# Mutating a minibinder against DRO57_02470

The target is the UPF0179 protein DRO57_02470, or possibly one domain of it, from an unclassified Candidatus Bathyarchaeota archaeon. Its site combines helical residues (Lys35, Val36), strand residues (Val5, Leu7, Lys53, Leu68) and loops (Arg32, Leu33, Arg55, Phe57, Pro58).

Target sequence: MTGIVTLCGVKQAKPGFTFIAYKPTERCLKCRLYKVCVGKLEPSRLYRVVEVKDRIFPCPLHEDGVRLVVVEESPVEAAMEDRLLVEGATIVFKPIECRVRCPNRGLCIPEGLKKGDKCLILKLGDRVECIVGLRLRRALLKRVSPQASRRS

Starting binder: PSDKAFDELAEKVANINNEEDAIKVGRAILRFVKEHKIKGIDLDDLEELIDKHRADSPMEAFLEVYQAMQ

Modelled complex:
């Protein structure tokens, strides 16, 4: 139920804000707070701020400082081929590797998911128009963490 | 002031997964402050923060200790 307790720049510390956890910089890797801060997040995953605390702490990377926050890994919207998709099913994510520039590219190759991720289909949405003729449907996908302690 | 002791405490804070962990780590933070005679911290205030028993209270207390050590 509770999310991940970490630190986030004051400008981003708003409930409902989503962000991609980028690879840590060298300065963050050398920071004494690394393990309680950016080290708690998996790189290239999408997170959502769910709770913000008032106390501000200094950070050399954030001029206005950082706040203590609770975040959780966010579900990701993606386009999927429409092949008997069922809400509540677990699938192995496979991005649609398309070389055509189109407005829906961010759904076919979404940030926050990687090929091979096991995902729960939370919700199926409408058809996604595809310039190359693929039958695509919008899906809200929640990654099932492979490091989750429920297996042990 | 032990660099290893601080880093070990940071690891415990980072690995809190439930209320039982939070209680244990909160006690470890208080012990760390007492044993290393960290200046600039009111132990009663720190204990009061930890006794709120929020999932984030040990992290907040840990950051106050780090700030005082600067």
């Amino acid at each position: 139920m509770t999310g991940i307790v970490t630190l986030c720049g004051v400008k981003q510390a708003k409930p409902g804000f989503t962000f991609i956890a980028y690879k840590p910089t060298e300065r963050c890797l050398k920071c004494r707070l690394y393990k309680v801060c950016v080290g708690k997040l998996e790189p290239s995953r999408l997170y959502r701020v769910v709770e913000v605390k008032d106390r501000i702490f200094p950070c050399p990377l954030h001029e206005d400082g950082v706040r203590l926050v609770v975040v959780e890994e966010s579900p990701v919207e993606a386009a999927m081929e429409d092949r008997l998709l069922v809400e509540g099913a677990t699938i192995v994510f496979k991005p649609i590797e398309c070389r055509v520039r189109c407005p829906n590219r961010g759904l076919c190759i979404p940030e926050g998911l990687k090929k091979g991720d096991k995902c729960l289909i939370l919700k199926l949405g409408d058809r996604v128009e595809c310039i190359v003729g693929l039958r695509l449907r919008r899906a809200l996908l929640k990654r099932v963490s492979p490091q989750a302690s429920r297996r042990s | 002031p032990s660099d290893k002791a601080f880093d070990e405490l940071a690891e415990k804070v980072a690995n809190i997964n439930n209320e039982e962990d939070a209680i244990k780590v909160g006690r470890a933070i208080l012990r760390f402050v007492k044993e290393h005679k960290i200046k600039g911290i009111d132990l009663d205030d720190l204990e009061e923060l930890i006794d709120k028993h929020r999932a984030d209270s040990p992290m907040e207390a840990f950051l106050e200790v780090y700030q005082a050590m600067q």

All structures and outcomes here are model predictions, untested by experiment. Each trial is compared with the reference, the best design so far, initially this 70-residue binder.

## Asp7Asn and Leu63Tyr

Binder Asp7 (helix 1) forms a salt bridge with target Arg32, and Leu63 (helix 4) rests against target Leu7, Leu33 and Phe57. What happens with a neutral amide and a larger ring?

Predicted affinity falls. Tyr63 keeps those contacts and adds target Val36, but Asn7 has no steady partner. Losing the charge pair may outweigh the added packing.

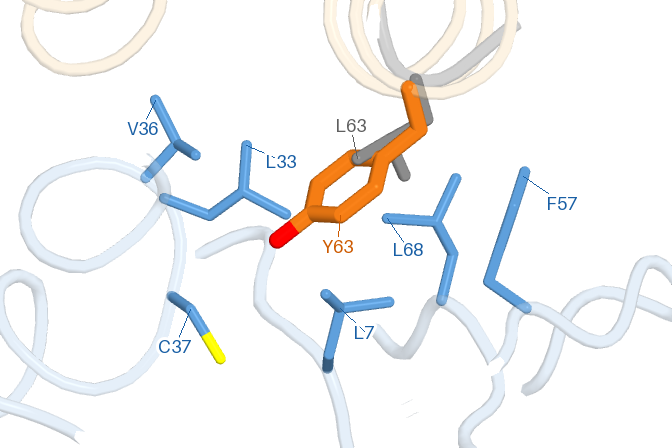
Leu63Tyr beside target Leu7, Leu33, Val36 and Phe57, with the old side chain gray, the new one orange and target residues blue. Throughout, dashed lines are the polar contacts of just the one model drawn; the discussion ignores those that don't recur across predictions.

## Phe6Met and Ala14Gln

In binder helix 1, Phe6 lies against target Arg32, and Ala14 against target Lys35 and Val36. How do flexible replacements fare?

The modelled interaction gets much weaker. Met6 only grazes Arg32. Gln14 hydrogen-bonds to the target backbone at Lys35 and Gly39 but leaves Val36, while binder Asp7 switches from Arg32 to Lys35. The new bonds apparently cannot repay the disturbed packing.

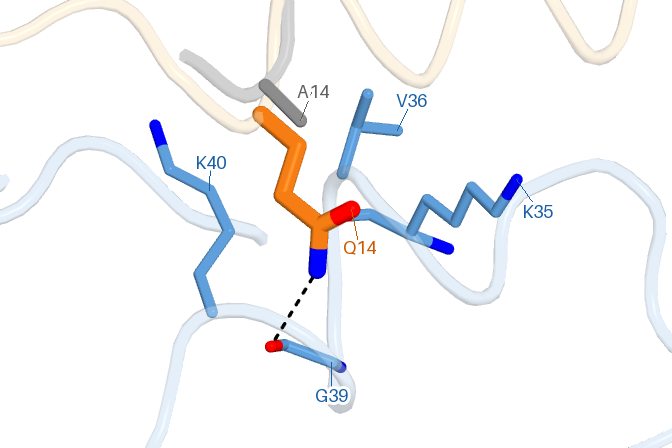
Ala14Gln with target Lys35, Val36, Gly39 and Lys40.

## Asp7Gly, Ala14Gly and Tyr66Ser

Binder Asp7 pairs with target Arg32, Ala14 meets target Lys35 and Val36, and Tyr66 (helix 4) covers target Arg32 and Leu33. What if all three shrink?

This is a far poorer predicted binder, with no reliable placement on the target. Lost contacts could be responsible, as could glycine's tendency to loosen helices.

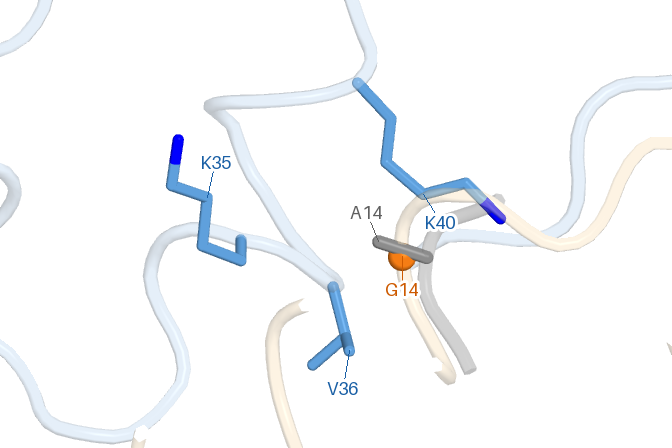
Ala14Gly near target Lys35, Val36 and Lys40.

## Asp56Ser, Glu60Asp and Gln67Arg

In binder helix 4, Asp56 pairs with target Lys53 and touches Val5 and Leu68. Glu60 also meets Leu68, and Gln67 meets target Pro58. What does a more positive helix do?

It ranks worse. Ser56 retains only Val5, Asp60 still touches Leu68, and Arg67 reaches target Phe57 but sits near Arg55. A lost salt bridge and added repulsion are plausible causes.

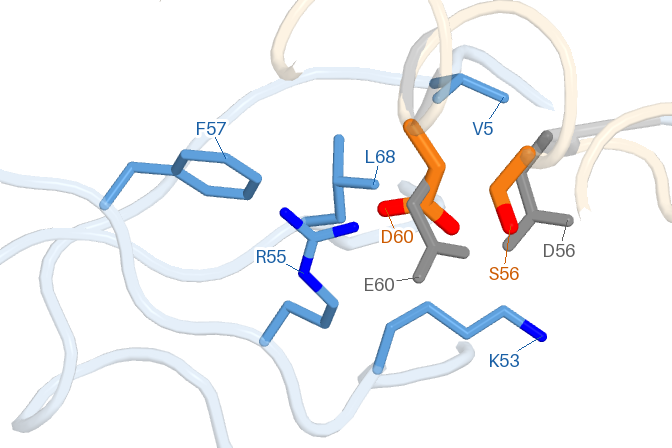
Asp56Ser and Glu60Asp with target Val5, Lys53, Arg55 and Leu68.

## Asp7Trp, Ala14Asp and Phe62Trp

Binder Asp7 pairs with target Arg32, while Ala14 and Phe62 (helix 4) both touch target Val36. How does the site receive two tryptophans and a relocated acid?

The mutations are predicted to impair binding severely, and the complex has no dependable arrangement. Crowding, or a charge beside nonpolar Val36, might explain it.

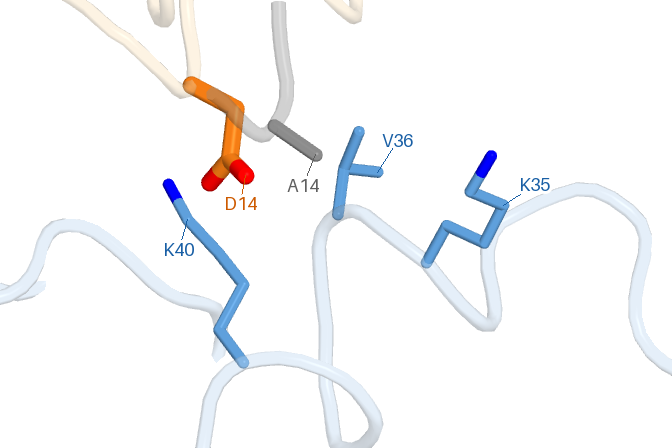
Ala14Asp beside target Lys35, Val36 and Lys40.

## Glu11Asp, Ala14Lys and Asp56Asn

Binder Glu11 (helix 1) pairs with target Lys35, Ala14 touches Lys35 and Val36, and Asp56 pairs with target Lys53. What follows from shortening one acid, adding a lysine and neutralizing another acid?

Predicted affinity drops. Asp11 preserves its salt bridge, but Lys14 loses Val36, and Asn56 loses target Lys53 and Leu68. Those losses are the likelier causes.

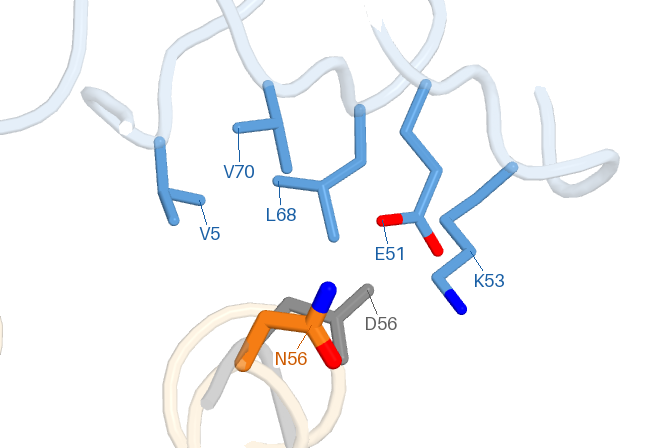
Asp56Asn among target Val5, Glu51, Lys53 and Leu68.

## Phe6Arg, Phe62Leu and Gln67Arg

Binder Phe6, Phe62 and Gln67 touch target Arg32, Val36 and Pro58, respectively. What if both rings go and two arginines arrive?

The design ranks far worse, and its position on the target becomes uncertain. Repulsion from target Arg32 and Arg55 is a reasonable guess, alongside reduced packing.

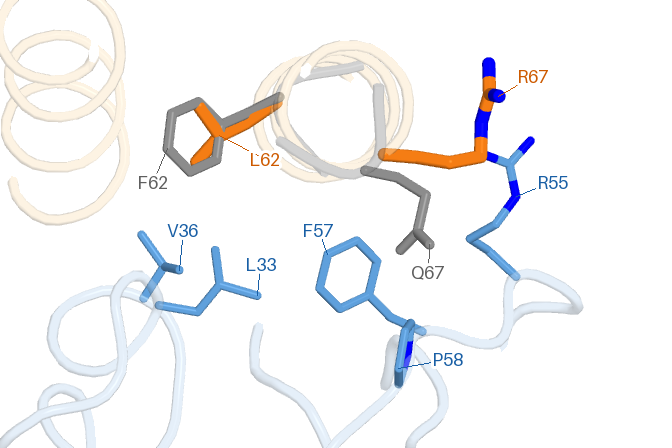
Gln67Arg and Phe62Leu with target Leu33, Val36, Arg55, Phe57 and Pro58.

## Ala10Val and Glu48Arg

Binder Ala10 (helix 1) just brushes target Val36, and Glu48 (helix 3) has no steady target partner. What do a branched side chain and a charge reversal bring?

The modelled interaction gets stronger, and this design becomes the reference. Val10 lightly touches target Arg32, Lys35 and Val36, while Arg48 has no lasting contact. Binder Phe62 shifts from Val36 to target Leu33, and Glu11 and Ala14 lose some packing. A subtly better fit is possible, though neither mutation is tested alone.

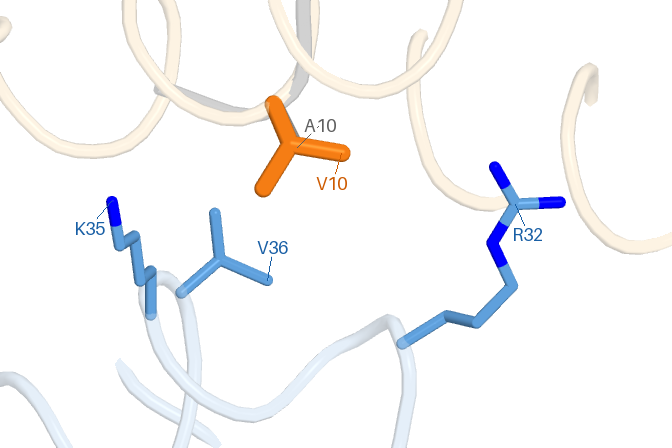
Ala10Val facing target Arg32, Lys35 and Val36.

## Asp3Glu and Asn17Gln

In the binder's loops, Asp3 forms a salt bridge with target Arg32, and Asn17 skims target Met1. Does lengthening each matter?

Predicted affinity is essentially unchanged, so the reference stays. Glu3 only brushes Arg32, and Gln17 still skims Met1. This peripheral salt bridge seems dispensable.

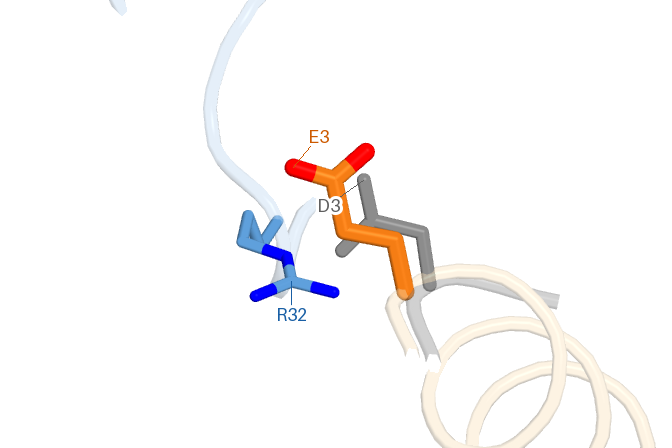
Asp3Glu near target Arg32.

## Ala55Met and Glu64Asp

In binder helix 4, Ala55 grazes target Val5, while Glu64 pairs with target Arg55 and touches Phe57. What if the first grows and the second shrinks?

The design ranks about level and is set aside. Met55 adds no firm contact. Asp64 loses Phe57 but keeps the salt bridge, which binder Glu60 joins, so either acid length seems adequate.

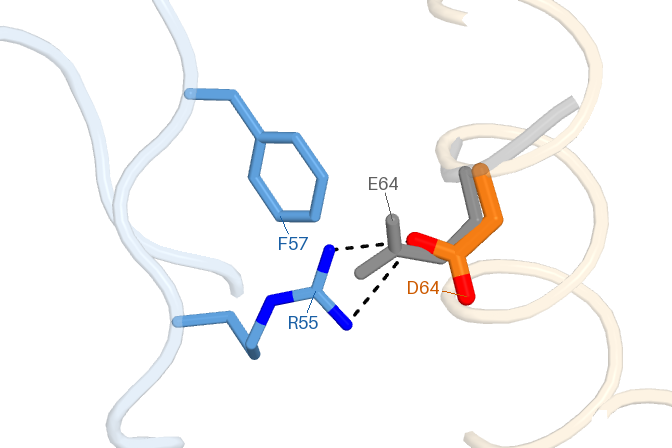
Glu64Asp with target Arg55 and Phe57.

## Asn17Asp and Leu63Asp

Binder Asn17 skims target Met1, and Leu63 sits against target Leu7 and Phe57. How do acids fare here?

Predicted affinity falls sharply, with no trustworthy binding arrangement. Asp63 is the likelier cause, since burying a charge against nonpolar residues strips away its water without supplying a partner.

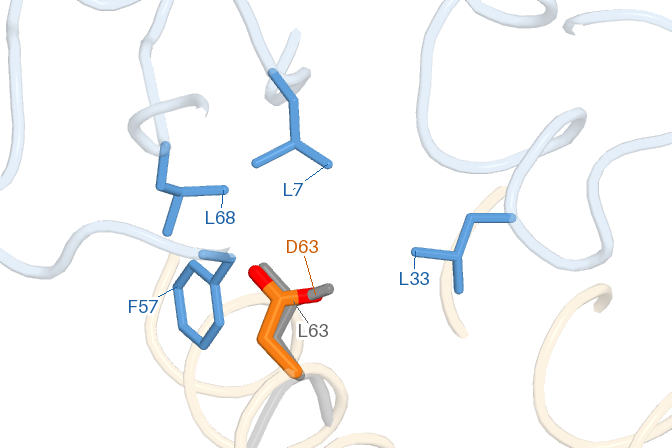
Leu63Asp, laid onto the earlier design's pose, with target Leu7, Leu33, Phe57 and Leu68.

## Val25Thr, His36Phe and Tyr66His

Binder Val25 and His36 (helix 2) make no steady target contact, while Tyr66 touches target Leu33. What comes of changing all three?

The modelled interaction holds steady, and the reference stands. Thr25 and Phe36 remain unengaged, and His66 still meets Leu33, suggesting that a smaller ring suffices.

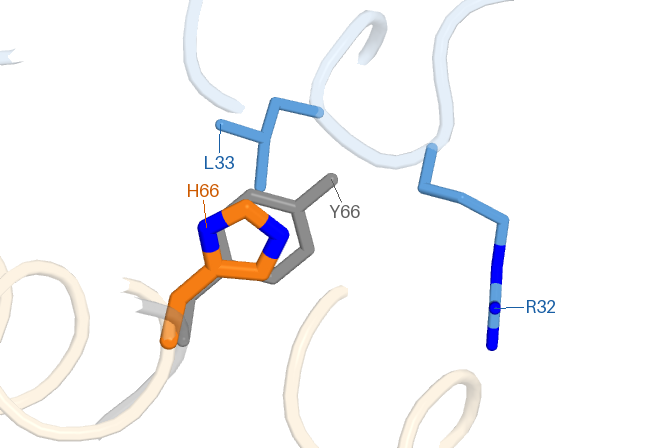
Tyr66His beside target Arg32 and Leu33.

## Glu11Asp, Asp45Glu and Pro58Val

Binder Glu11 pairs with target Lys35, while Asp45 (helix 3) and Pro58 (helix 4) have no steady target partners. What happens when the acids trade lengths and proline goes?

The result is a better predicted binder and the new reference. Asp11 keeps the salt bridge and adds packing against Lys35, though binder Glu60 loosens from target Leu68. Glu45 and Val58 stay unengaged. Closer packing or an altered helix 4 could contribute, but the effects cannot be separated.

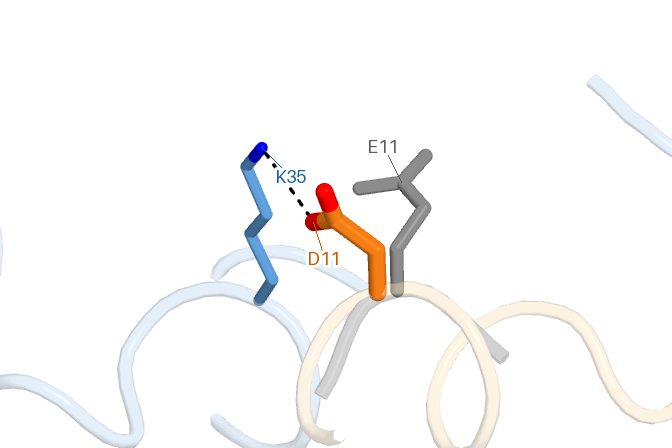
Glu11Asp with target Lys35.

## Val13Glu, Ala14Gly and Asn15Glu

In binder helix 1, Val13 touches target Val36, Ala14 touches Lys35 and Val36, and Asn15 has no steady partner. How does a glycine flanked by acids perform?

The modelled interaction weakens greatly. Glu13 still meets Val36, Gly14 only grazes the target, and Glu15 finds no partner. A charge against valine and the missing methyl group probably spoil the nonpolar fit.

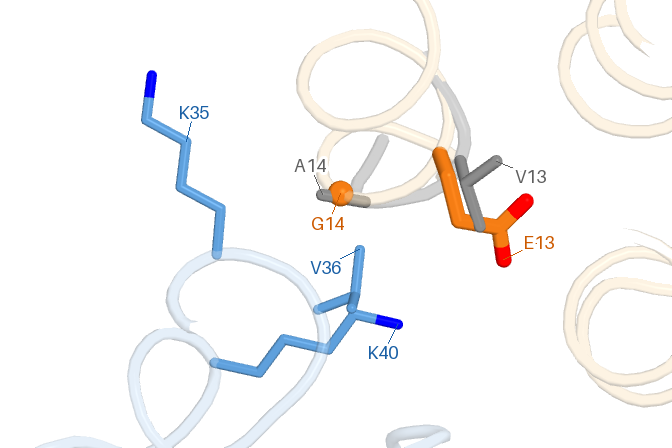
Ala14Gly and Val13Glu with target Lys35, Val36 and Lys40.

## Lys52Ala and Tyr66His

Binder Lys52 (helix 3) has no steady target contact, and Tyr66 rests on target Leu33. What does trimming both do?

Predicted affinity stays about the same, and the reference is kept. Ala52 is unengaged, and His66 again preserves the Leu33 contact. Binder Gln67 leaves target Pro58, while Asp3 gains a backbone hydrogen bond with target Arg32, perhaps an even trade.

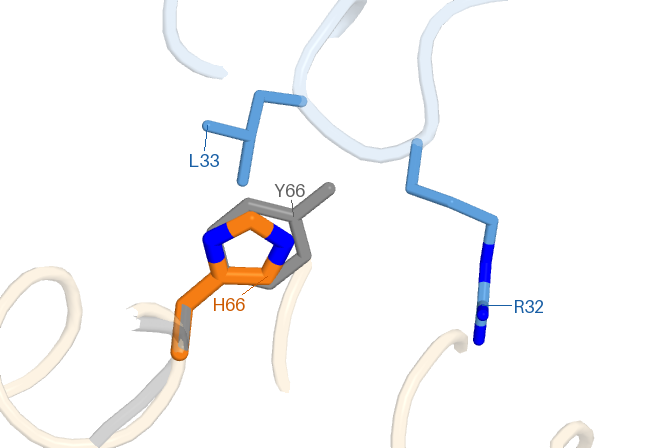
Tyr66His near target Arg32 and Leu33.

## Asp11Gly, Arg54Phe and Glu60Ala

Binder Asp11 pairs with target Lys35, loop residue Arg54 pairs with target Glu51 close to Lys53, and Glu60 brushes target Arg55, Phe57 and Leu68. What if all three charges go?

The design ranks much the same and is not kept. Gly11 and Phe54 have no steady contacts, and Ala60 grazes Leu68. The lost salt bridges may contribute little, or relief of repulsion from Lys53 may offset them.

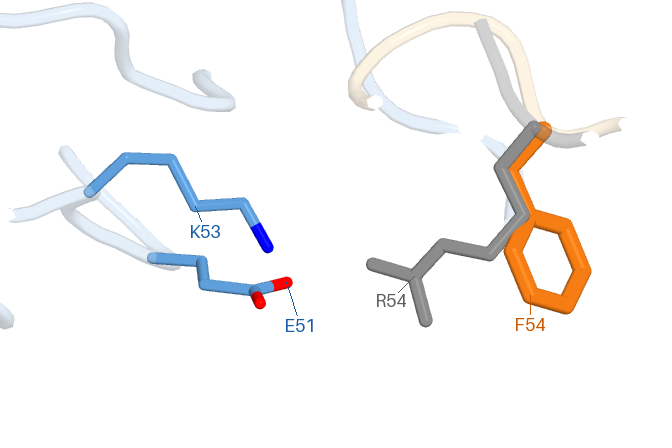
Arg54Phe with target Glu51 and Lys53.

## Asp7Glu, Val10Asp and Tyr66Phe

Binder Asp7 pairs with target Arg32, Val10 brushes target Arg32, Lys35 and Val36, and Tyr66 touches target Leu33. What do a longer acid, a new acid and a plain ring do?

Together they are predicted to impair binding. Phe66 adds Arg32 packing, but Glu7 loses the salt bridge, Asp10 forms none, and binder Phe62 leaves Leu33. Poorly placed charges are the probable cost.

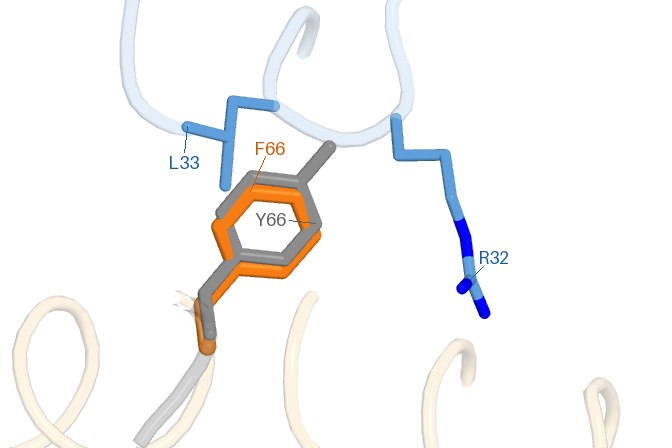
Tyr66Phe against target Arg32 and Leu33.

## Val10Met, Asp56Glu and Leu63Gly

Binder Val10 brushes target Arg32, Lys35 and Val36. Asp56 touches target Met1 and Val5 and pairs with Lys53, while Leu63 meets target Leu7, Leu33 and Phe57. What if two grow and the leucine becomes glycine?

Predicted affinity hardly moves, and the reference remains. Glu56 loses the salt bridge and Gly63 makes only faint contact. However, Met10 settles against Arg32, Leu33 and Val36, and binder Met59 reaches Phe57, which may compensate.

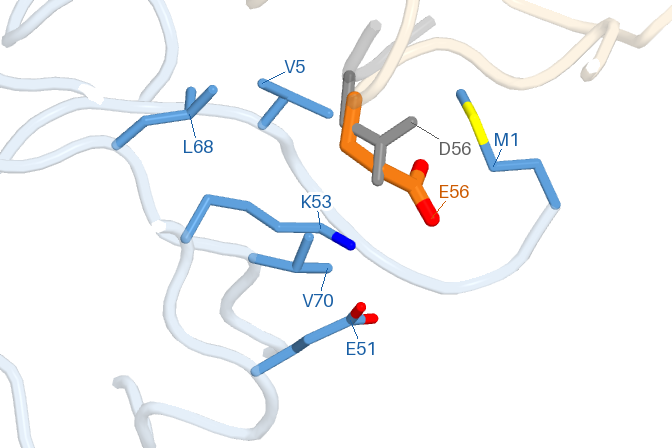
Asp56Glu among target Met1, Val5, Glu51, Lys53 and Val70.

## The resulting design

The best design carries Ala10Val, Glu11Asp, Asp45Glu, Glu48Arg and Pro58Val. It is a far better predicted binder than the start, with a confidently modelled interface.

Final binder: PSDKAFDELVDKVANINNEEDAIKVGRAILRFVKEHKIKGIDLDELERLIDKHRADSVMEAFLEVYQAMQ

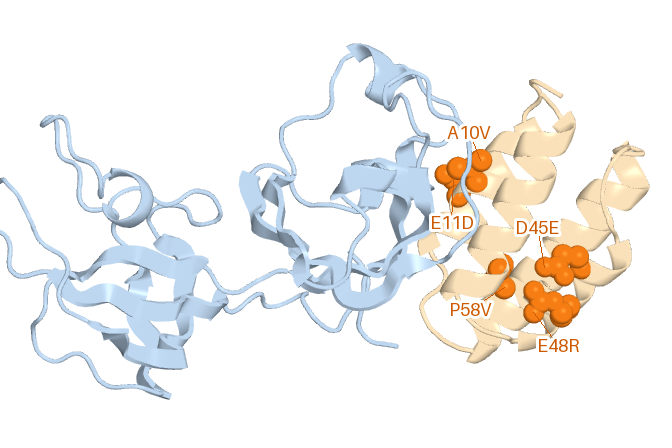
The final complex, with the target pale blue, the binder pale orange and side chains that differ from the start as orange spheres.

## What this target wants

The predictions favor nonpolar packing from binder helices 1 and 4, edged by acids. Val13 and Ala14 cover target Val36, while Met59, Phe62 and Leu63 cover the patch around target Val5, Leu7, Leu33, Phe57 and Leu68. Binder Phe6 lies against target Arg32. Position 10 suits a nonpolar side chain, and position 66 accepts tyrosine or histidine. Every design replacing Ala14 ranks worse, although always with other mutations present.

Among the binder's acids, the predictions favor Asp7 facing target Arg32, an acid at 56 near target Lys53, and either acid at 64 for target Arg55. Salt bridges from binder positions 3, 11 and 54 appear more negotiable.

They disfavor charges at binder positions 10, 13, 14 and 63, and arginine at 6 or 67 beside the target's own arginines. Removing a large nonpolar side chain appears tolerable when other packing takes its place.